Substitutions in a minibinder against nucleoside-triphosphatase QMD36_02855

The target is nucleoside-triphosphatase QMD36_02855 from Candidatus Aenigmatarchaeota archaeon.

Target sequence: MNKVIFISGPPRSGKSTVLMKVIDILKKKGLKVGGFITPEIRVRGKRIGFKVVDIHSNAEGILANVDQKTGPRLGKYRVNIPDFERVALGALDFAVNECDICVVDEIGKLEFFSEKFREKIIEILKFQKPVIAVLHRSFVDDFKGYGKIITVDLENRGKLHEKIITLIE

Starting minibinder sequence: PTPGESRRRVKSLMARFKVRYAELVAAGATENEAQDVFDYMIMDGDFTEAEEDALYAKGDEFFAEQRRKAQQ

The two are predicted to dock like this:
Amino acid sequence: MNKVIFISGPPRSGKSTVLMKVIDILKKKGLKVGGFITPEIRVRGKRIGFKVVDIHSNAEGILANVDQKTGPRLGKYRVNIPDFERVALGALDFAVNECDICVVDEIGKLEFFSEKFREKIIEILKFQKPVIAVLHRSFVDDFKGYGKIITVDLENRGKLHEKIITLIE
Amino acid sequence: PTPGESRRRVKSLMARFKVRYAELVAAGATENEAQDVFDYMIMDGDFTEAEEDALYAKGDEFFAEQRRKAQQ
Repeated sequence: MNKVIFISGPPRSGKSTVLMKVIDILKKKGLKVGGFITPEIRVRGKRIGFKVVDIHSNAEGILANVDQKTGPRLGKYRVNIPDFERVALGALDFAVNECDICVVDEIGKLEFFSEKFREKIIEILKFQKPVIAVLHRSFVDDFKGYGKIITVDLENRGKLHEKIITLIE
Repeated sequence: PTPGESRRRVKSLMARFKVRYAELVAAGATENEAQDVFDYMIMDGDFTEAEEDALYAKGDEFFAEQRRKAQQ
């Protein structure tokens, strides 16, 4: 039973692009899709942070930013835990209660500064709600028991969305 | 870590990045794309704040040198 699919792989391998293609296909098939994504924030081509976006409501918040003055630091970014939690936990609650499938981009190092998010995503995975998530490669060993790990590479990234759709059907 | 361990960790990451950078340039990557890869390597490496500061400073120097070479 492939209720939970994790998309993993090295940075810039196309994980988020694969997820977005899957979301588009699921919506075209009439499924209600909930959850969140974390697009980059760029100024004149330079990445300065990441936002969090509820894919149903389009509510937005700041996940992390170089200009963030408080919160834990990773690399050049500080995490806005309250803003992330406001958007992400709301998106996850809606996905669980109202949607056919929950998507998450990303179960990653920045997001895991939120203990509430860590607890919530594990609860959802144990519930066996249909989930497709981008998973940071450092967490594969921790999460492989919940679902199938699909690794993106240059050969498969153009067709991986088709494989994922087959696995969840 | 000790100061010596931190210097070795910083030096090691920079060496690995320089190898990766050559591959990125050969593949046609822009400076911004190379900066993105550098950022990810730092975030993945579990560095202290002081080590990250040192890495970003060395990265700034490295990219400035590459820009100067490209103008020759």

All structures and outcomes here come from computed models of the complex, and none is measured.

Which is predicted to bind the target more strongly, the starting design or a mutant that changes Asp36 to Gln in the binder's second helix?

Result: The starting design is predicted to bind more strongly. Its Asp36 forms salt bridges with target Arg12 and Arg42 and rests against Arg47, although it also lies near the like charge of target Glu40. With Gln, the binder has no reliable placement on the target. A neutral amide cannot form salt bridges, so losing them probably costs more than is gained by easing the repulsion.

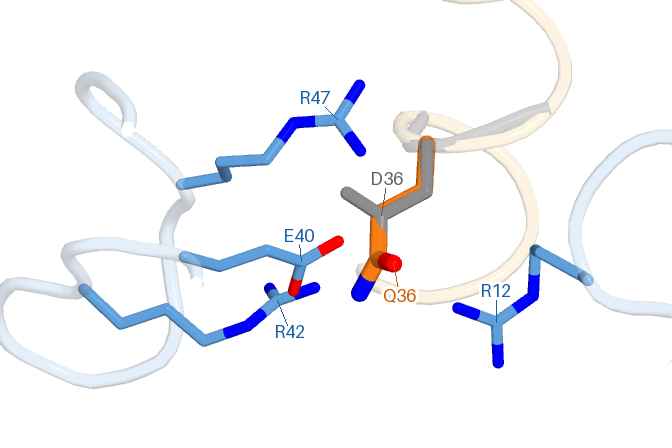
Asp36 to Gln, overlaid on the earlier pose, with the old side chain in gray, the new one in orange, and target Arg12, Glu40, Arg42 and Arg47 in blue. Only one of the repeated predictions is pictured each time, with dashes for its possible hydrogen bonds; some don't hold up in repeat predictions, and the text doesn't count them.

Would changing binder Asp36 to Glu be a gain or a loss for predicted binding?

Result: A predicted loss. Glu keeps the negative charge that pairs with target Arg12 and Arg42, yet this mutant also lacks a dependable bound position. Charge alone therefore seems insufficient. The extra methylene may carry the carboxylate out of register with the arginines, or closer to target Glu40.

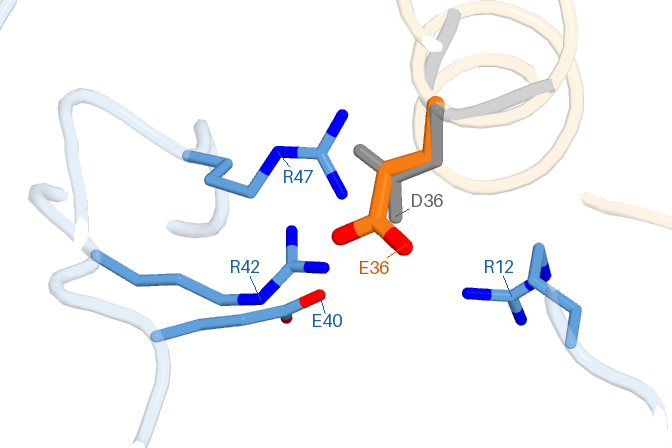
Asp36 to Glu, overlaid on the earlier pose beside target Arg12, Glu40, Arg42 and Arg47.

Should Asn32 to Gln, one turn earlier on the same helix, be a priority when choosing binders to make?

Result: No, predicted binding falls. Asn32 makes a hydrogen bond to the backbone of Gly45 in a target loop. In the mutant the binder shifts, Gln32 lies against target Ser138, and binder Asp46 meets target Lys46. Both Asn and Gln end in an amide, which suggests that the shorter reach of Asn is what suits the bond to the loop.

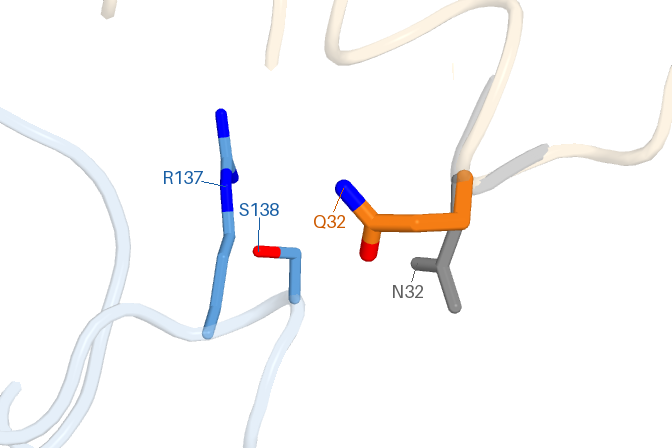
Asn32 to Gln near target Arg137 and Ser138, with the old binder overlaid on the new pose.

Does modelled binding get better or worse with Asp44 to Tyr, near the end of the binder's second helix?

Result: Worse, according to the prediction. Asp44 forms a salt bridge with target Arg137, a hydrogen bond with His136 and a backbone hydrogen bond with Lys109. The Tyr mutant yields no trustworthy arrangement of the complex. A bulky neutral ring is probably a poor replacement for a small acid at this polar, positively charged site.

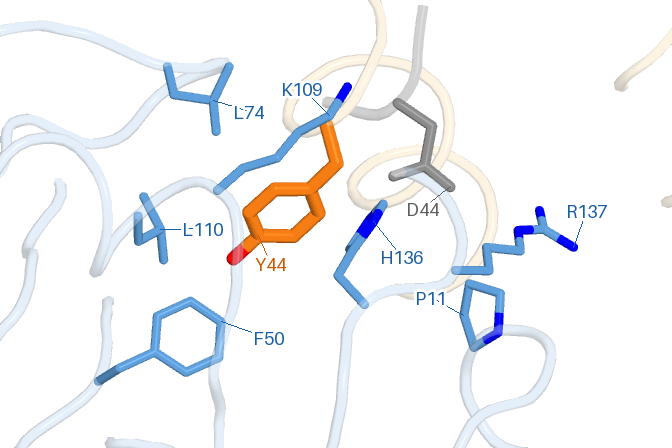
Asp44 to Tyr, overlaid on the earlier pose among target residues including Lys109, His136 and Arg137.

If the starting design, still the best design so far, acquires Glu49 to Asp in its third helix, which way is binding expected to move?

Result: Probably nowhere, as predicted binding stays about level. Glu49 only grazes target Arg73. In the mutant the binder repositions, and Asp49 forms salt bridges with target Arg12 and Arg42. Binder Tyr40 also gains contact with target Leu74, and binder Asp44 pairs with target Arg73. The new contacts seem to offer an alternative fit of similar quality, and the substitution is not kept.

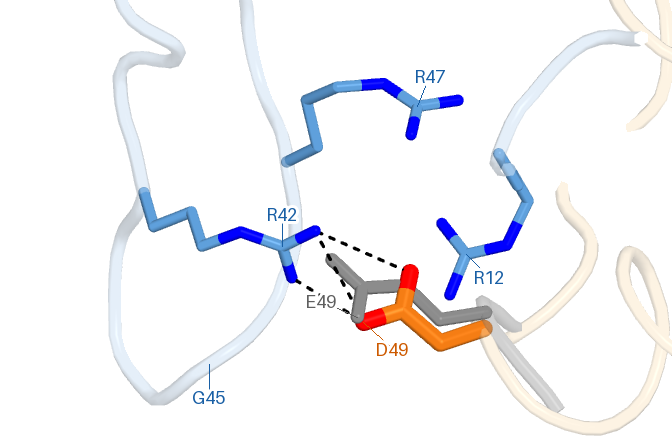
Glu49 to Asp near target Arg12, Arg42, Gly45 and Arg47, with the old binder overlaid on the new pose.

Which is predicted to bind more strongly, the best design so far or a mutant with Asp46 to Gly in the loop between the binder's second and third helices?

Result: The mutant appears stronger in the prediction, and Gly46 is carried forward. Asp46 forms a salt bridge with target Lys109, whereas Gly46 hardly reaches that residue, so the contacts do not explain the gain. One possibility is that glycine, which allows unusual backbone angles, lets the loop turn more comfortably.

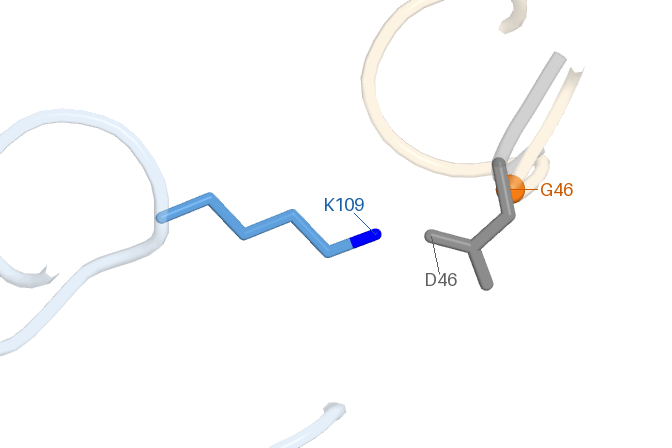
Asp46 to Gly beside target Lys109.

Would Tyr56 to Ser, in the binder's third helix, be a gain or a loss for the best design so far?

Result: A predicted gain, so Ser56 is kept alongside Gly46. The Tyr56 ring lies against Gly75 and Lys76 in a target loop, while Ser56 makes no consistent contact with the target. No new contact accounts for the improvement. The ring may crowd the loop, in which case a small polar residue would let the helix settle more easily.

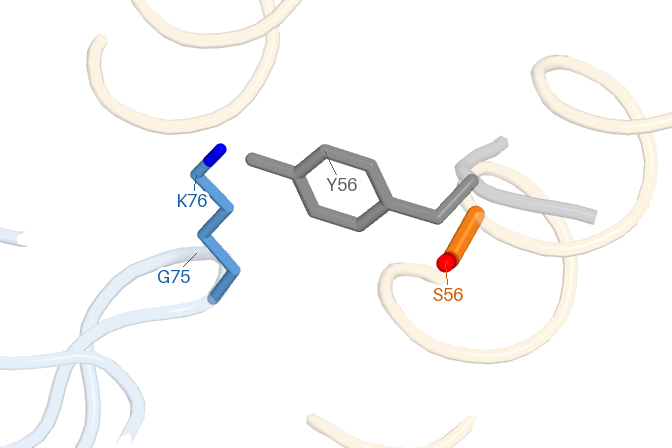
Tyr56 to Ser beside target Gly75 and Lys76.

Does Glu33 to Trp, in the second helix of the best design so far, deserve priority among binders to make?

Result: No, binding is expected to fall. Glu33 makes only glancing contact with target Arg12, and Trp33 does settle against that arginine. Binder Asp36 also gains a salt bridge with target Arg12, and binder Met43 reaches target Leu110, but Asp36 loses a backbone hydrogen bond to target Arg47. That loss, or the removal of an acid near a positive patch, may outweigh the added contacts.

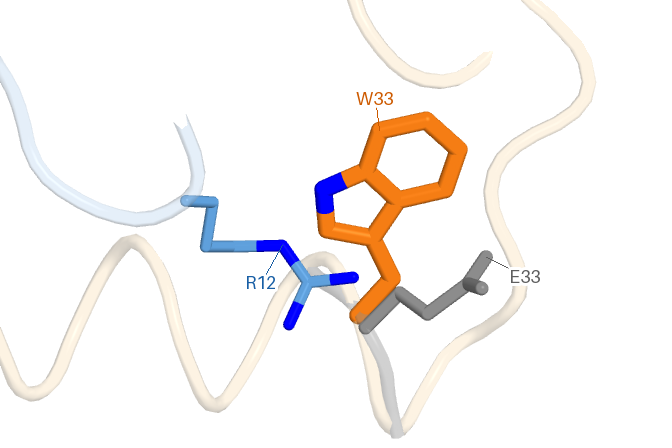
Glu33 to Trp beside target Arg12.

Is computed binding better or worse when the substitution in the binder's second helix is Asp36 to Leu?

Result: Far worse, by the prediction. In the best design so far, Asp36 forms salt bridges with target Arg42 and Arg47, as well as its backbone hydrogen bond to Arg47. With Leu, no convincing bound arrangement emerges. A hydrophobic side chain cannot balance the charge of the arginines. Taken with the Gln and Glu mutants, this suggests that the site needs both a negative charge and a short side chain.

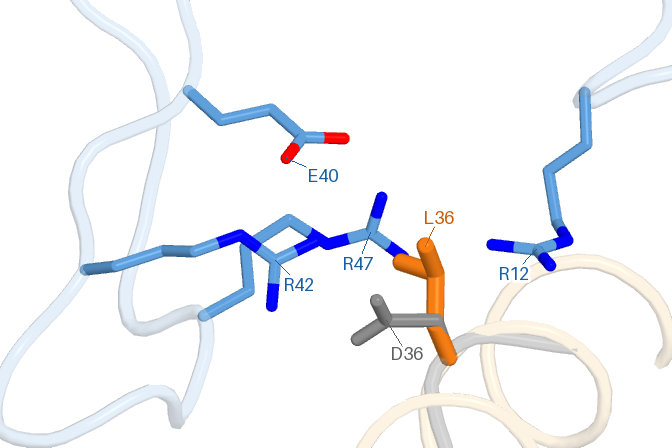
Asp36 to Leu, overlaid on the earlier pose with target Arg12, Glu40, Arg42 and Arg47.

If the best design so far acquires Asp44 to Gln, in which direction does modelled binding move?

Result: Steeply downward in the prediction. Asp44 still engages target Lys109, His136 and Arg137, and with Gln the binder's position becomes uncertain. Gln can make hydrogen bonds and is less bulky than Tyr, but both are neutral and longer than Asp. The salt bridge with target Arg137, made at the reach of Asp, is plausibly what both mutants miss.

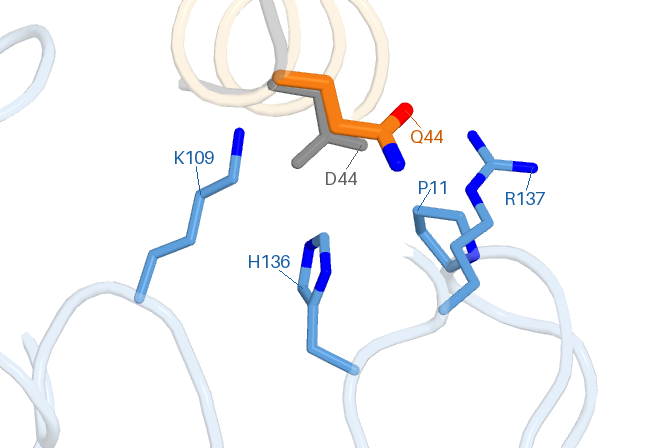
Asp44 to Gln, overlaid on the earlier pose with target Pro11, Lys109, His136 and Arg137.

How does Asp39 to Tyr, in the binder's second helix, rank against the best design so far?

Result: The best design so far is predicted to bind much more strongly. Asp39 sits against target Lys76 and forms a salt bridge with it, while the Tyr mutant cannot be placed reliably. The substitution removes the lysine's charge partner and adds a large ring. Either change could be responsible, and this mutant does not separate them.

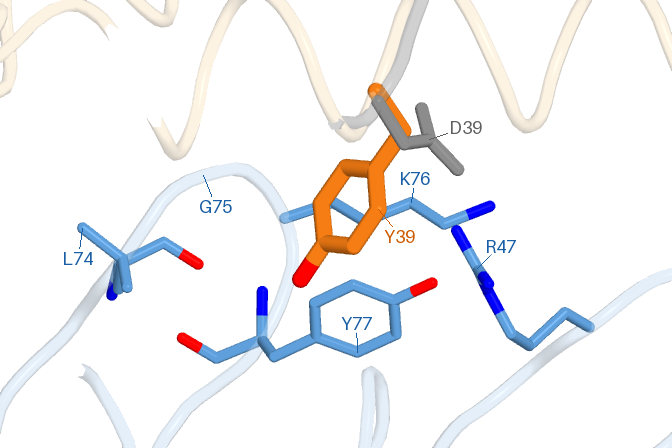
Asp39 to Tyr, overlaid on the earlier pose with target Arg47, Leu74, Gly75, Lys76 and Tyr77.

Would changing binder Glu33 to Lys be a gain or a loss?

Result: A large predicted loss. Glu33 only brushes target Arg12, yet with Lys there is no well-defined complex. So faint a contact does not explain the size of the effect. Reversing the charge probably brings repulsion from the target's arginines, which would also fit the smaller penalty for neutral Trp at this position.

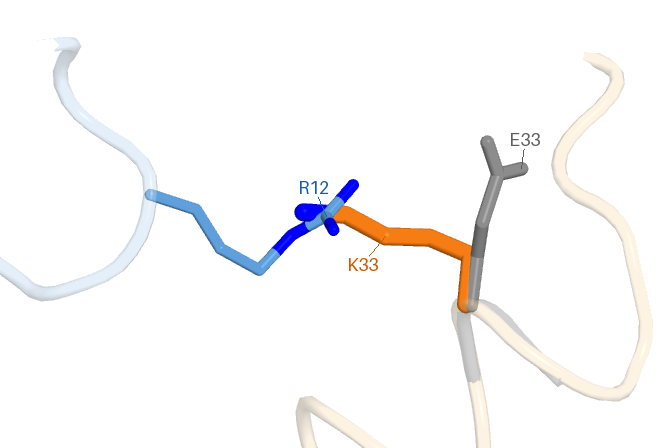
Glu33 to Lys, overlaid on the earlier pose beside target Arg12.

Should Asp53 to Glu, in the binder's third helix, be prioritized?

Result: No, computed binding drops sharply. Asp53 forms a salt bridge with target Arg73. Glu could in principle do the same, but the mutant finds no dependable position on the target. As at binder position 36, lengthening the acid may put its charge in the wrong place, even though the substitution looks conservative.

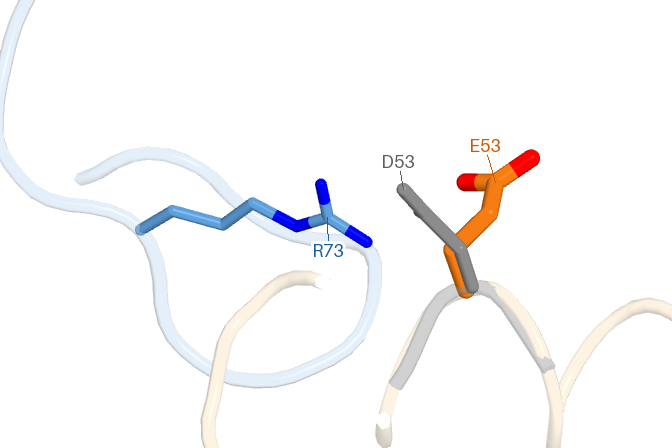
Asp53 to Glu, overlaid on the earlier pose beside target Arg73.

Does Tyr40 to Gln, in the binder's second helix, make predicted binding worse or better?

Result: Much worse, as modelled. Tyr40 lies against target Pro11, Arg12 and Arg47 and makes a hydrogen bond to Arg47. With Gln, the bound arrangement is too uncertain to interpret. Gln presumably gives up the ring's broad contact surface without supplying any strong attraction in return.

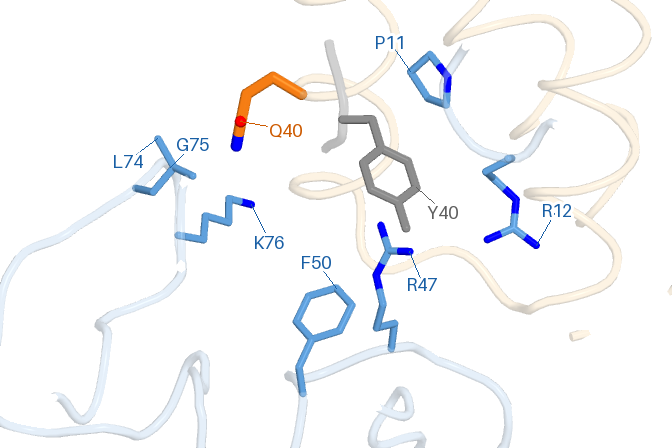
Tyr40 to Gln among target residues including Pro11, Arg12, Arg47 and Phe50.

If the best design so far acquires Tyr40 to Asp, which way is binding expected to move?

Result: Upward, according to the prediction, and Asp40 is kept. It retains contact with target Pro11, gives up the contact with Arg12, and replaces the hydrogen bond to Arg47 with a salt bridge. Binder Glu49 also gains a backbone hydrogen bond to target Arg73. The contrast with Gln suggests that the ring is dispensable when a short acid pairs with target Arg47 in its place.

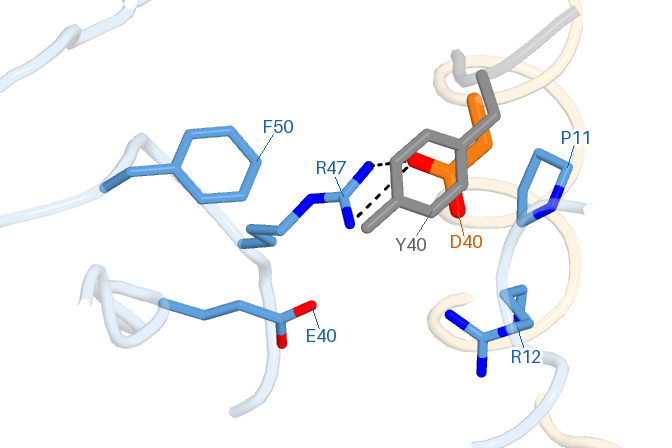
Tyr40 to Asp with target Pro11, Arg12, Glu40, Arg47 and Phe50.

The best design overall combines Asp46 to Gly, Tyr56 to Ser and Tyr40 to Asp. It is predicted to bind far better than the starting design, and its interface is modelled with confidence.

Final sequence: PTPGESRRRVKSLMARFKVRYAELVAAGATENEAQDVFDDMIMDGGFTEAEEDALSAKGDEFFAEQRRKAQQ

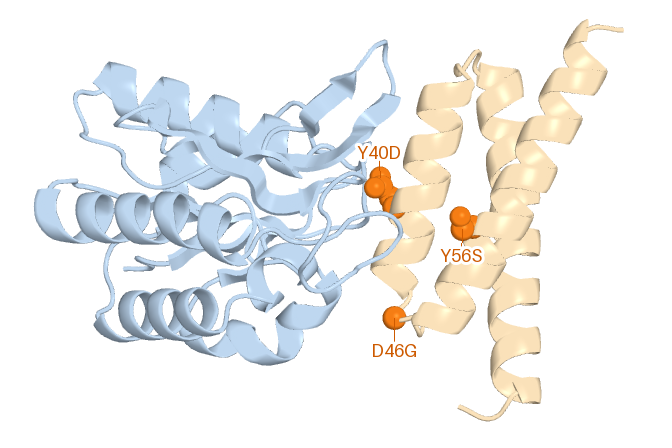
The whole final complex, with the target in pale blue, the binder in pale orange, and the substituted binder positions 40, 46 and 56 as orange spheres.

The predictions favor a binder that presents precisely placed acids to the target's arginines and lysines. On the binder's second helix, Asp36 pairs with target Arg42 and Arg47, Asp39 with target Lys76, Asp40 with target Arg47, and Asp44 with target Arg137. On the third helix, Glu52 and Asp53 pair with target Arg73, which binder Glu49 also contacts. Binder Asn32 supplies a short amide for the backbone of target Gly45. Binder Met43 provides hydrophobic contact with target Leu74 and Tyr77, although no mutant tests it or Glu52.

Small residues are favored at binder positions 46 and 56, even at the cost of contacts. The predictions argue against replacing binder Asp36, Asp39 or Asp44 with neutral residues, lengthening Asn32, Asp36 or Asp53, putting Gln at position 40, or placing a bulky ring or, especially, a positive charge at position 33.